User: The target is a YCII-related domain-containing protein from a Nitrososphaeria archaeon: MGMEQHYYVVILEPVGDQSEAAKHRAEHLAYLEEQKRRGKLLLGGRFTDGSGGMYILLVSDRTEAEEIANKDPYCRLGFRAPKIKEWERTF

The starting binder is an antibody Fv: VH: EVQLEESGPELVRPGTSVKISCKASGYTSDTLKIGWVKQRPGHGFEWIGDIYVGYGSATNNEKFRGKAILTADTSSSTAYMQLSSLTSEDSAVYFCARRNLIILGFDYWGQGTSVTVSS VL: DIVLTQAAFSNPVTLGASASISCRSSKSLVANNGVNLLYWYLQKPGQSPQLLIYQASNRASGAPDRFSGSGSGTDFTLRISRVEAEDVGVYYCAQNTERPDTFGGGTKLEIK

In silico complex, binder last:
Amino acid sequence: MGMEQHYYVVILEPVGDQSEAAKHRAEHLAYLEEQKRRGKLLLGGRFTDGSGGMYILLVSDRTEAEEIANKDPYCRLGFRAPKIKEWERTF
Amino acid sequence: EVQLEESGPELVRPGTSVKISCKASGYTSDTLKIGWVKQRPGHGFEWIGDIYVGYGSATNNEKFRGKAILTADTSSSTAYMQLSSLTSEDSAVYFCARRNLIILGFDYWGQGTSVTVSS
Amino acid sequence: DIVLTQAAFSNPVTLGASASISCRSSKSLVANNGVNLLYWYLQKPGQSPQLLIYQASNRASGAPDRFSGSGSGTDFTLRISRVEAEDVGVYYCAQNTERPDTFGGGTKLEIK
């Protein structure tokens, strides 16, 4: 039983003071690793200029992408705001 | 590239504890993740757990709950594993290995630490 | 726990011949994105394990190109073309699809 899946780019934009976010980085990494093991996160990482990060999801629809992004500890605790765009992979 | 140096062999008595170390050097980052694996003849390899060294955050195999405690020292990039209430079943070679977060496999391995539990 | 099954010994091979090593999983190893979280490690005599193949079919950095992996779901194969003396050792499959990580029992490569 296969489900059609779609790509979503999630950009995690910093919200306010980031000084407390560092205390939660291990939770954030563990969350992303689990999504990667499940095959729902394809790529993820930090921008080298310190302006946040991004990941690419492969999931069934936008609702699922939003659920994953909002459950990210960084987003759930208010340190990042997820900006989500559906993306058509060409390469 | 990363190099992992484990502490030396241990000869210990039943009922005691031992703590072995795994020091990472070379190119490392705050996402460094070290796994621990037990090897015994006739039992193959058993995964004990992983730890994010920069944060001291561990995930353990439930089979080793109460037996193995994973900790880390972020300033020295060193992972530790403490084995408690030692029995002959704990005699093994213990490897540390880096879990590569891109491929999710163990791509660099320490040399192994032999633990022998004897009366 | 996912059980990975390997035969303890390969068929003995002559130098320069091909060898195949099988790994069977008790449960599918395929993730949502179609990737099989199956890994092959070689432990040469007296040495630590080294990663040869990741995610079923990708050669790890430093692995000779005569090593290849194939398979999907529950059945996986490591193939060694043109076996060399330094290929002697025990080959283990391992999975990271479900915790705990588990390893096969290992297959010893023998050269006749």
């Amino acid at each position: 039983m296969g489900m059609e899946q779609h790509y979503y780019v999630v950009i995690l934009e910093p919200v306010g003071d980031q000084s407390e976010a560092a205390k939660h980085r291990a939770e954030h990494l563990a969350y992303l690793e689990e999504q990667k093991r499940r095959g729902k996160l394809l790529l993820g990482g930090r921008f080298t200029d310190g302006s946040g990060g991004m990941y690419i999801l492969l999931v069934s629809d936008r609702t699922e992408a939003e659920e994953i992004a909002n459950k990210d500890p960084y987003c759930r605790l208010g340190f990042r705001a997820p900006k989500i765009k559906e993306w058509e992979r060409t390469f | 590239e990363v190099q992992l140096e484990e502490s030396g062999p241990e000869l210990v008595r039943p009922g005691t504890s031992v703590k072995i170390s795994c020091k990472a050097s070379g190119y490392t980052s705050d996402t460094l993740k070290i796994g621990w694996v037990k090897q015994r003849p006739g039992h193959g390899f058993e995964w004990i757990g992983d730890i994010y060294v920069g944060y001291g955050s561990a995930t353990n195999n439930e089979k080793f709950r109460g037996k193995a405690i994973l900790t880390a020292d972020t300033s020295s990039s060193t992972a530790y594993m403490q084995l408690s209430s030692l029995t002959s079943e704990d005699s093994a070679v213990y490897f540390c290995a880096r879990r590569n977060l891109i491929i999710l496999g163990f791509d660099y391995w320490g040399q192994g630490t032999s633990v022998t539990v004897s009366s | 726990d996912i059980v990975l099954t390997q035969a303890a010994f390969s068929n003995p091979v002559t130098l320069g011949a091909s060898a195949s090593i099988s790994c069977r999983s008790s449960k599918s190893l395929v993730a949502n994105n179609g990737v099989n979280l199956l890994y092959w490690y070689l432990q040469k005599p007296g040495q630590s394990p080294q990663l040869l193949i990741y995610q079923a079919s990708n050669r790890a950095s430093g692995a000779p190109d005569r090593f290849s992996g194939s398979g999907s779901g529950t059945d996986f194969t490591l193939r060694i073309s043109r076996v060399e003396a330094e290929d002697v050792g025990v080959y283990y499959c391992a999975q990271n699809t479900e915790r705990p990580d588990t390893f096969g029992g290992g297959t010893k490569l023998e050269i006749k």

Where does it sit?

Advisor: Mainly along a helical stretch of the target that presents Arg25, Leu29, Glu33, Lys36 and Arg37. The heavy chain covers this stretch and reaches Arg46 on a strand. The light chain meets Arg37, the loop at Gly39 and Lys40, and nearby Gln5, Leu42 and Leu58.

All structures and binding effects here are predictions and may be mistaken. Numbering runs sequentially along each chain, without an antibody scheme. Binder residues are marked heavy or light, and each trial is compared with the incumbent, the best design so far.

User: What does heavy L101K + L104S do?

Advisor: It is expected to be a much weaker binder. In CDR-H3, heavy Leu104 rests against target Lys36 and Arg37, while heavy Leu101 grazes Glu33 and Lys36. The variant has no reliable placement. Plausibly, serine gives up nonpolar cover for those long side chains and lysine adds charge to an already positive patch.

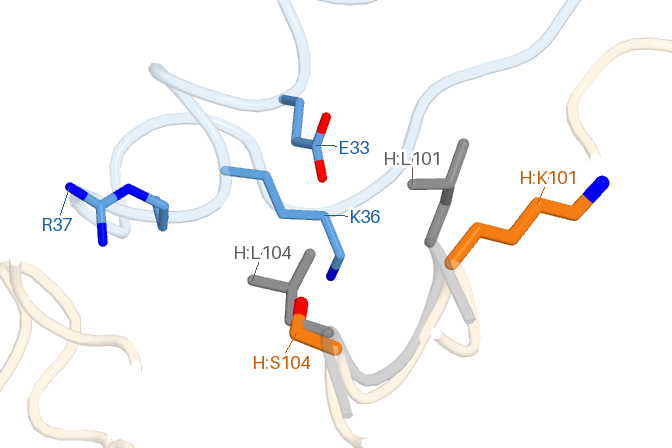
Heavy L101K + L104S near target Glu33, Lys36 and Arg37, with old side chains gray, new ones orange and target residues blue. Each close-up shows one of several predicted models, with close polar atoms joined by dashes; the description keeps to bonds found in a majority of the models.

User: And light T97V + R99G, in CDR-L3?

Advisor: A weaker binder is expected. Light position 97 only brushes target Arg37 with either side chain. Light Arg99 lies against Arg37 despite their like charges, and glycine keeps no steady contact. The lost packing may outweigh any relief from repulsion, though the substitutions are not separated.

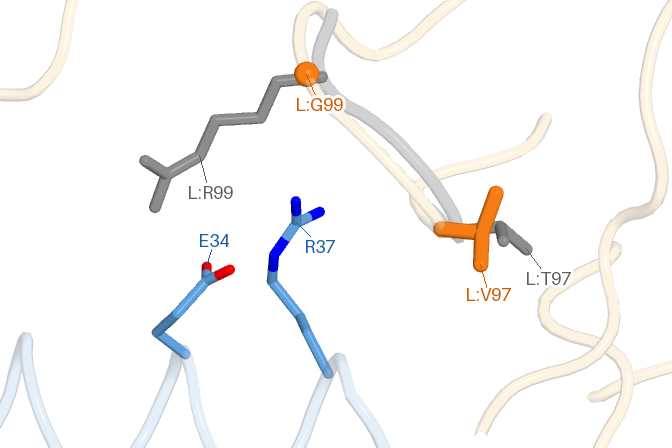
Light T97V + R99G beside target Glu34 and Arg37.

User: What about heavy D30M + I102V?

Advisor: This too is expected to be a weaker binder. Heavy Asp30 in CDR-H1 forms salt bridges with target Arg25 and Arg46, which uncharged methionine cannot replace. The backbone hydrogen bond from heavy Ile102 to Lys36 also fades to a faint touch with valine. Heavy Tyr55 gains contact with Leu29, apparently too little to compensate.

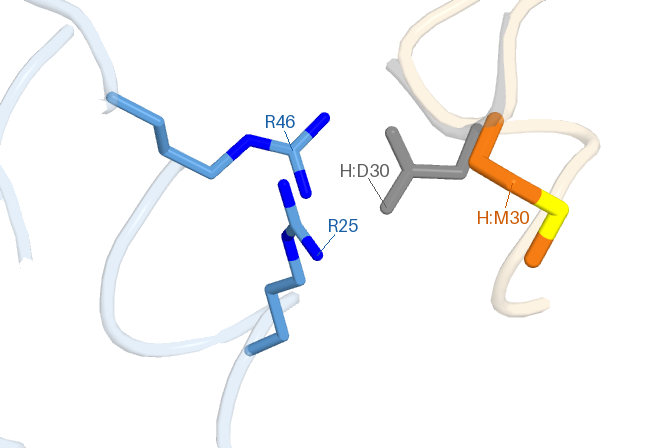
Heavy D30M with target Arg25 and Arg46.

User: How does heavy Y52F fare?

Advisor: It is expected to be a stronger binder and becomes the incumbent. Heavy Tyr52 in CDR-H2 sits on target Leu29 and hydrogen bonds to Glu33. Phenylalanine gives up that bond but covers both Leu29 and Ala30, and heavy Leu101 settles against Glu33. This suggests that a fully nonpolar ring suits the patch better than one carrying a hydroxyl.

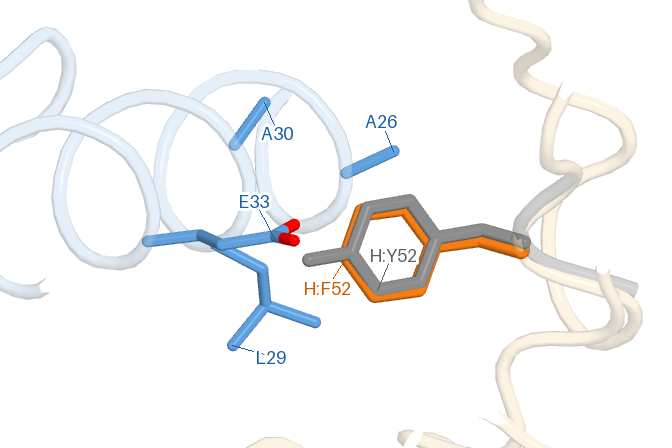
Heavy Y52F among target Ala26, Leu29, Ala30 and Glu33.

User: What comes of light N96F + T97S?

Advisor: The pair is expected to give a stronger binder, and both are carried forward. Light Asn96 only skims target Arg37, whereas Phe96 makes a backbone hydrogen bond to it. Light Ser97 stays as marginal as the threonine.

Around target Glu33, light Arg99 gains a salt bridge and heavy Leu104 makes contact, while heavy Lys33 and Leu101 lose their packing. Heavy Arg99 ends up near the like-charged Arg37. The benefit may come from this rearrangement, and neither substitution can take sole credit.

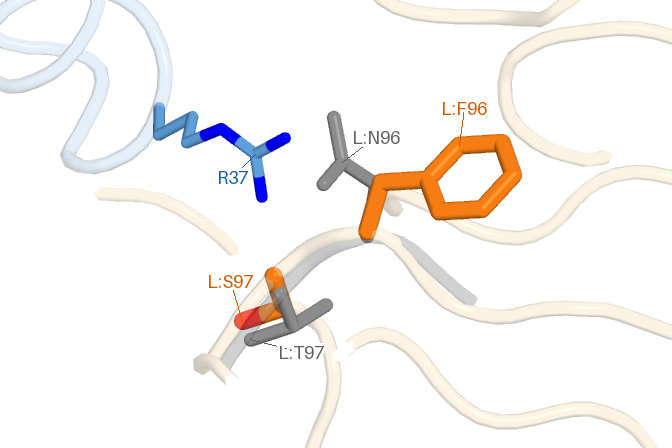
Light N96F + T97S next to target Arg37.

User: Suppose heavy F52Y + light F96N restores those starting residues.

Advisor: Then the design is expected to be a much weaker binder. Heavy Tyr52 regains its hydrogen bond to target Glu33 but leaves Ala30. Light Asn96 keeps the backbone bond to Arg37, so that bond does not require phenylalanine. Elsewhere, a salt bridge between light Asp101 and Arg37 disappears, as does the contact of heavy Leu104 with Glu33. These indirect losses may contribute.

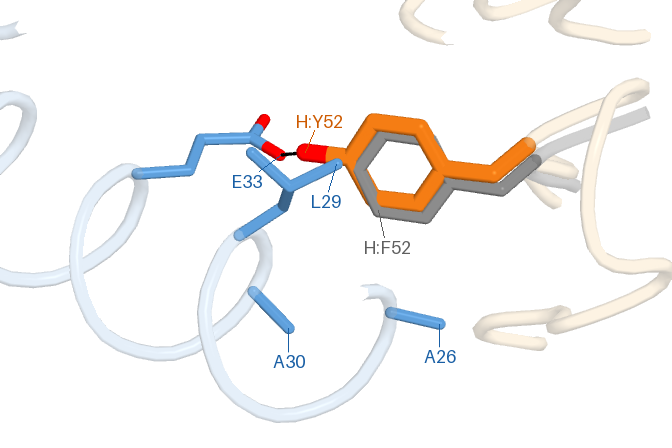
Heavy F52Y with target Ala26, Leu29, Ala30 and Glu33.

User: What is the prediction for light S97R + D101P?

Advisor: A much weaker binder is expected, with no dependable docking arrangement. Light Ser97 hardly reaches target Arg37, but light Asp101 pairs with its charge. Removing the acid and adding an arginine probably makes CDR-L3 a poor electrostatic match, and proline may also distort the loop.

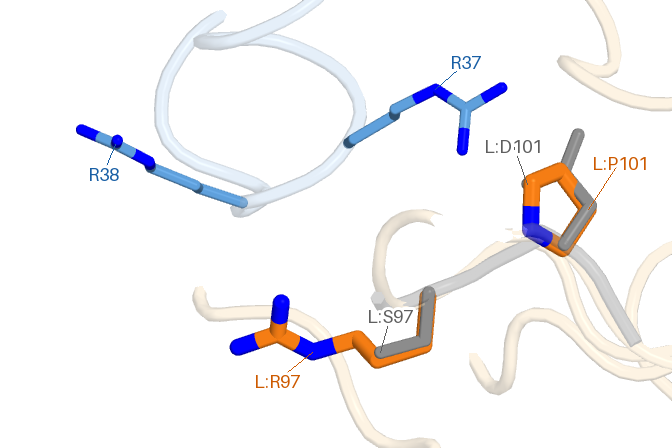
Light S97R + D101P laid onto the incumbent's pose, near target Arg37 and Arg38.

User: And heavy L101R + L104R?

Advisor: That is expected to be a much weaker binder. Heavy Leu104 lies across target Glu33, Lys36 and Arg37, with heavy Leu101 at the fringe. The arginine variant finds no convincing position. Although Glu33 offers an opposite charge, repulsion from Lys36 and Arg37 may dominate.

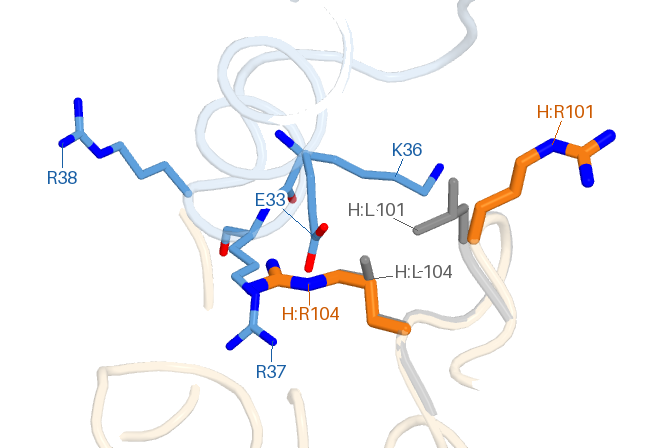
Heavy L101R + L104R overlaid on the incumbent's pose, with target Glu33, Lys36, Arg37 and Arg38.

User: What does light N32Q do in CDR-L1?

Advisor: It is expected to be about as strong a binder, so the incumbent stays. Light Gln32 keeps the backbone hydrogen bonds with target Gln5 and Arg38 and still nestles against Gly39 and Lys40. It loses asparagine's side-chain bonds to Gln5 and to the backbone of Gly39 and Leu58. Those particular bonds therefore seem dispensable.

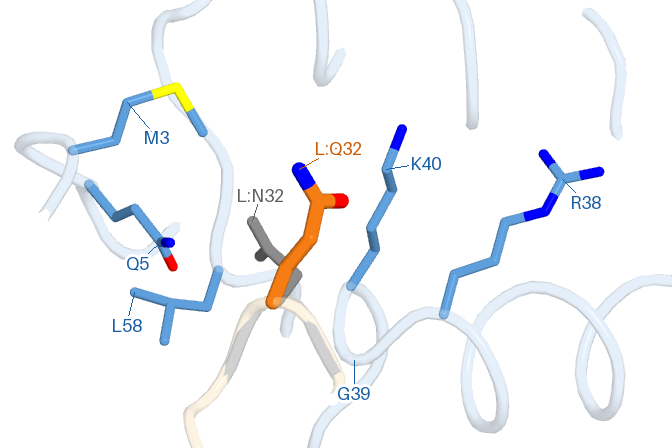
Light N32Q amid target Gln5, Arg38, Gly39, Lys40 and Leu58.

User: How about light D101Q?

Advisor: The variant is expected to be a much weaker binder. Light Asp101 forms a salt bridge with target Arg37, and with glutamine the complex cannot be placed reliably. Glutamine is polar but neutral and longer, so this single substitution points to a need for the short, negatively charged side chain.

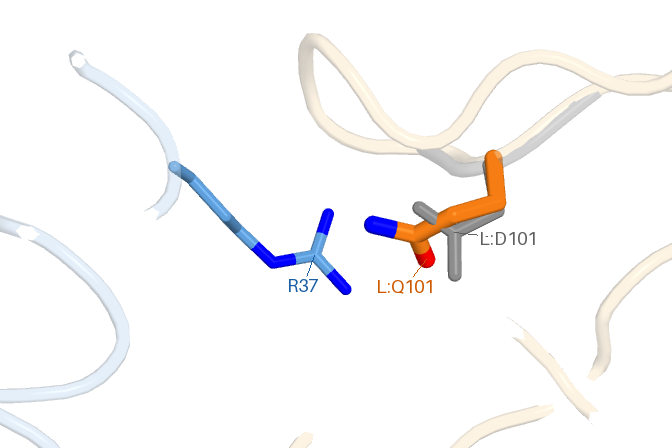
Light D101Q superimposed on the incumbent's pose, beside target Arg37.

User: What happens with light L37Q + F96W?

Advisor: Expect a weaker binder. Light Leu37 leans on target Arg37, and glutamine trades that packing for a hydrogen bond to the arginine's backbone. Light Trp96 retains the backbone bond of Phe96, and light Ala31 gains contact with Arg38. Lost nonpolar cover or the bulkier ring could be responsible, but the contacts do not settle which.

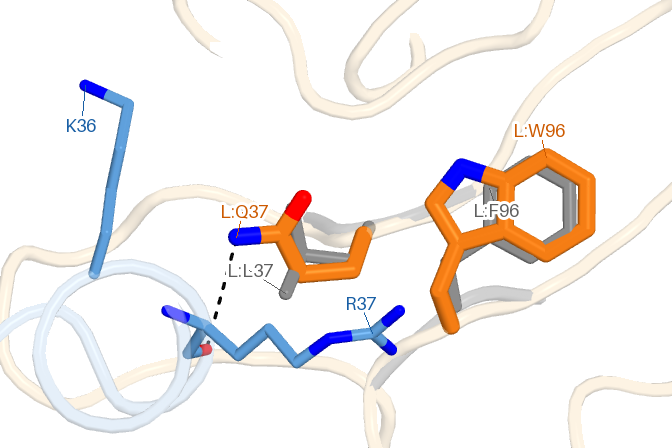
Light L37Q + F96W near target Lys36 and Arg37.

User: And heavy F52R + Y55W?

Advisor: A much weaker binder is expected here. Heavy Phe52 covers target Leu29 and Ala30, while heavy Tyr55 lies along Arg25 and Ala26 and hydrogen bonds to Arg25. No trustworthy arrangement emerges for the variant. Arginine puts charge on a nonpolar patch, and tryptophan is bulkier and lacks the hydroxyl, so either could upset the fit.

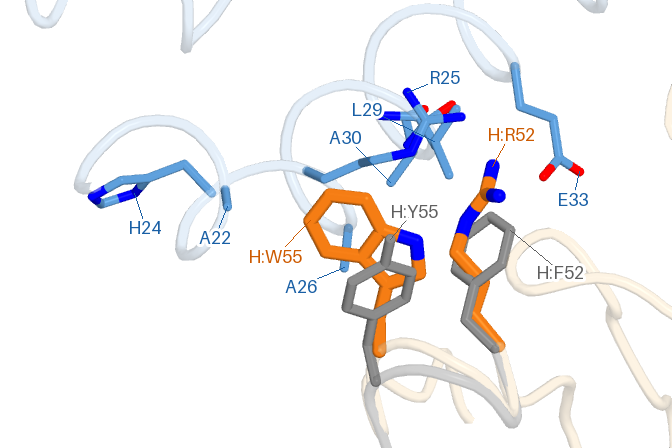
Heavy F52R + Y55W laid onto the incumbent's pose, with target Arg25, Ala26, Leu29, Ala30 and Glu33.

User: What about heavy R99W + light N32Q?

Advisor: This is expected to be a stronger binder, and it takes over as the incumbent. Heavy Arg99 in CDR-H3 sits close to the like-charged target Arg37. Tryptophan removes that repulsion, presses against Arg37 and Glu33, and hydrogen bonds to Glu33. Heavy Leu101 gains packing with Glu33 and a backbone bond to Lys36. Heavy Asp50 is no longer near Glu33's like charge, though heavy Leu104 also loses touch with Glu33.

Light Gln32 keeps much of asparagine's network, including the bond to target Leu58, while light Asn33 loses a backbone bond with Gly39. Since N32Q alone makes no clear difference on the same background, the tryptophan is the likelier source of the gain.

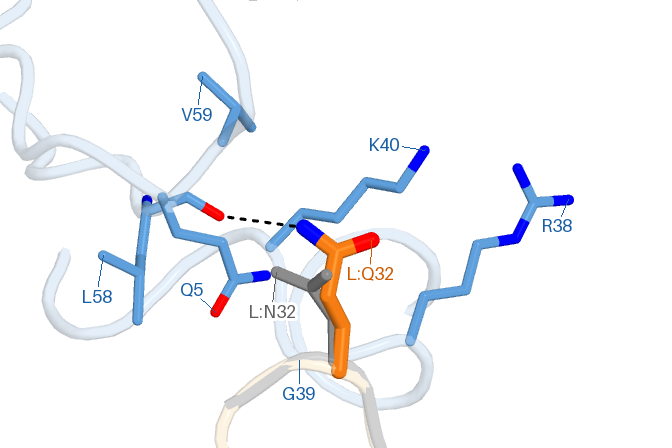
Light N32Q with target Gln5, Arg38, Gly39, Lys40, Leu58 and Val59.

User: How does heavy L101I + light D101P compare?

Advisor: It is expected to be a much weaker binder. Heavy Ile101 still contacts target Glu33 but lacks leucine's backbone bond to Lys36, and light Pro101 forfeits the salt bridge to Arg37. Heavy Ile102 also lets go of Lys36, heavy Trp99 of Arg37, and light Asn33 of Leu42. A new backbone bond from light Ser97 to Arg37 does not make up for this. The result fits the earlier loss of light Asp101, though isoleucine may add to the damage.

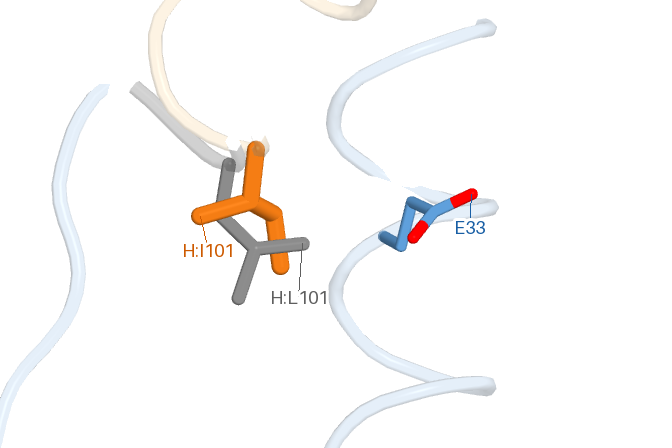
Heavy L101I beside target Glu33.

User: What does light F96S do?

Advisor: It is expected to be an equally good binder, or nearly so, and the incumbent stands. Light Ser96 makes the same backbone hydrogen bond to target Arg37 as phenylalanine. Heavy Trp99 loses its packing with Glu33 and Arg37, and heavy Leu101 its bond to Lys36, and the contacts do not explain why this costs so little. In this background the ring at light position 96 appears optional.

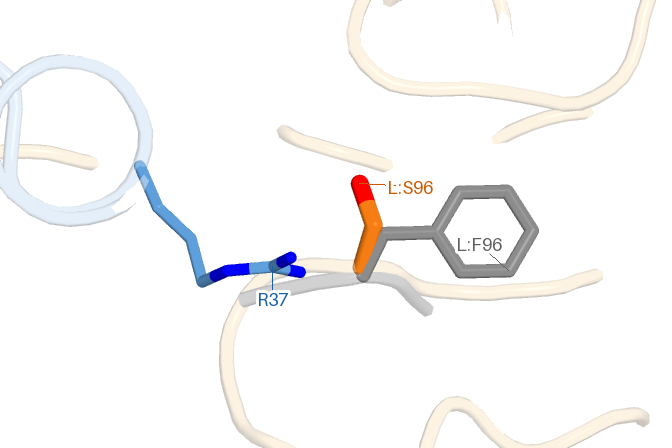
Light F96S next to target Arg37.

User: And heavy D30T + L104Y?

Advisor: The expectation is a much weaker binder, with no well-defined placement. Heavy Asp30 touches target Arg25 and pairs with both Arg25 and Arg46, while heavy Leu104 fits against Lys36 and Arg37. Threonine removes the complementary charge, and tyrosine may be too large for leucine's space.

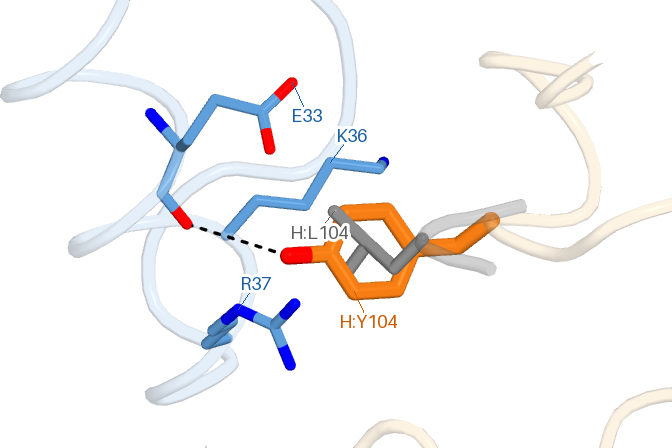
Heavy L104Y with target Glu33, Lys36 and Arg37.

User: What about heavy D30S + L101V?

Advisor: This is also expected to be a much weaker binder. Heavy Ser30 only grazes target Arg46, without aspartate's salt bridges. Heavy Val101 scarcely reaches Lys36, losing leucine's backbone bond there and its packing with Glu33. The bond from heavy Ile102 to Lys36 goes too, as it does in the Ile101 variant, hinting that branching near the backbone at heavy position 101 unsettles the loop.

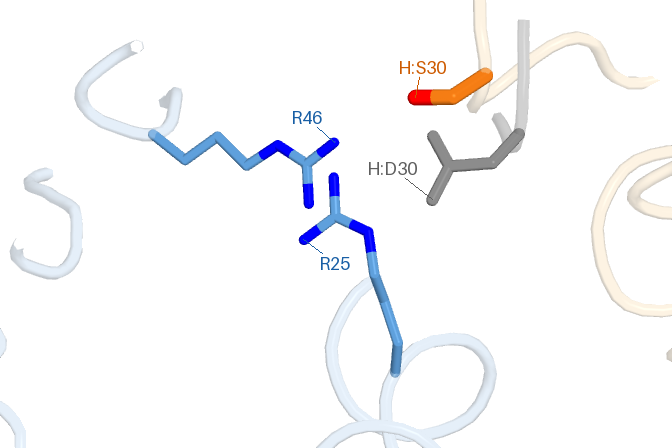
Heavy D30S near target Arg25 and Arg46.

User: Which design is best overall?

Advisor: The one carrying heavy Y52F + R99W and light N32Q + N96F + T97S. It is expected to be a much stronger binder than the start, and its interface is predicted with confidence.

Its sequence is: VH: EVQLEESGPELVRPGTSVKISCKASGYTSDTLKIGWVKQRPGHGFEWIGDIFVGYGSATNNEKFRGKAILTADTSSSTAYMQLSSLTSEDSAVYFCARWNLIILGFDYWGQGTSVTVSS VL: DIVLTQAAFSNPVTLGASASISCRSSKSLVAQNGVNLLYWYLQKPGQSPQLLIYQASNRASGAPDRFSGSGSGTDFTLRISRVEAEDVGVYYCAQFSERPDTFGGGTKLEIK

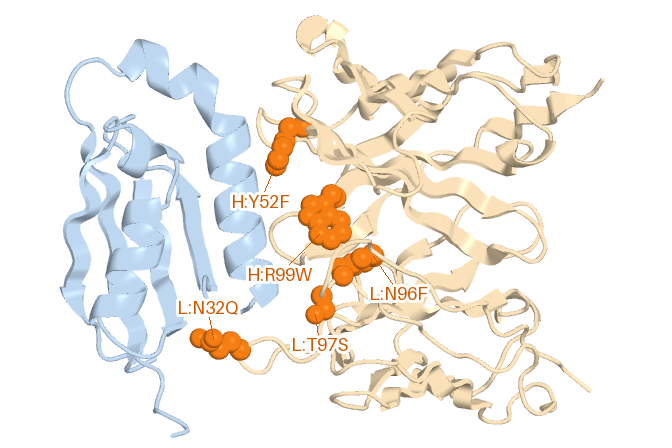
The whole final complex, with the target pale blue, the binder pale orange and the side chains that differ from the start as orange spheres.

User: So what does this target want from a binder?

Advisor: The predictions favor acids facing its arginines: light Asp101 for target Arg37 and, on less direct evidence, heavy Asp30 for Arg25 and Arg46. They also favor nonpolar cover along the helix. That means phenylalanine at heavy 52 over Leu29 and Ala30, tryptophan at heavy 99 against Glu33 and Arg37, and leucines at heavy 101 and 104 around Lys36.

Heavy Tyr55 and Ile102 and light Leu37 and Arg99 look worth keeping, although each is changed only alongside another substitution. Light 32 accepts asparagine or glutamine, and light 96, which bonds through its backbone, accepts phenylalanine or serine.

The predictions argue against neutralizing either aspartate, replacing the CDR-H3 leucines, or adding positive charge near target Lys36 and Arg37. They also caution against trading good nonpolar packing for a hydrogen bond.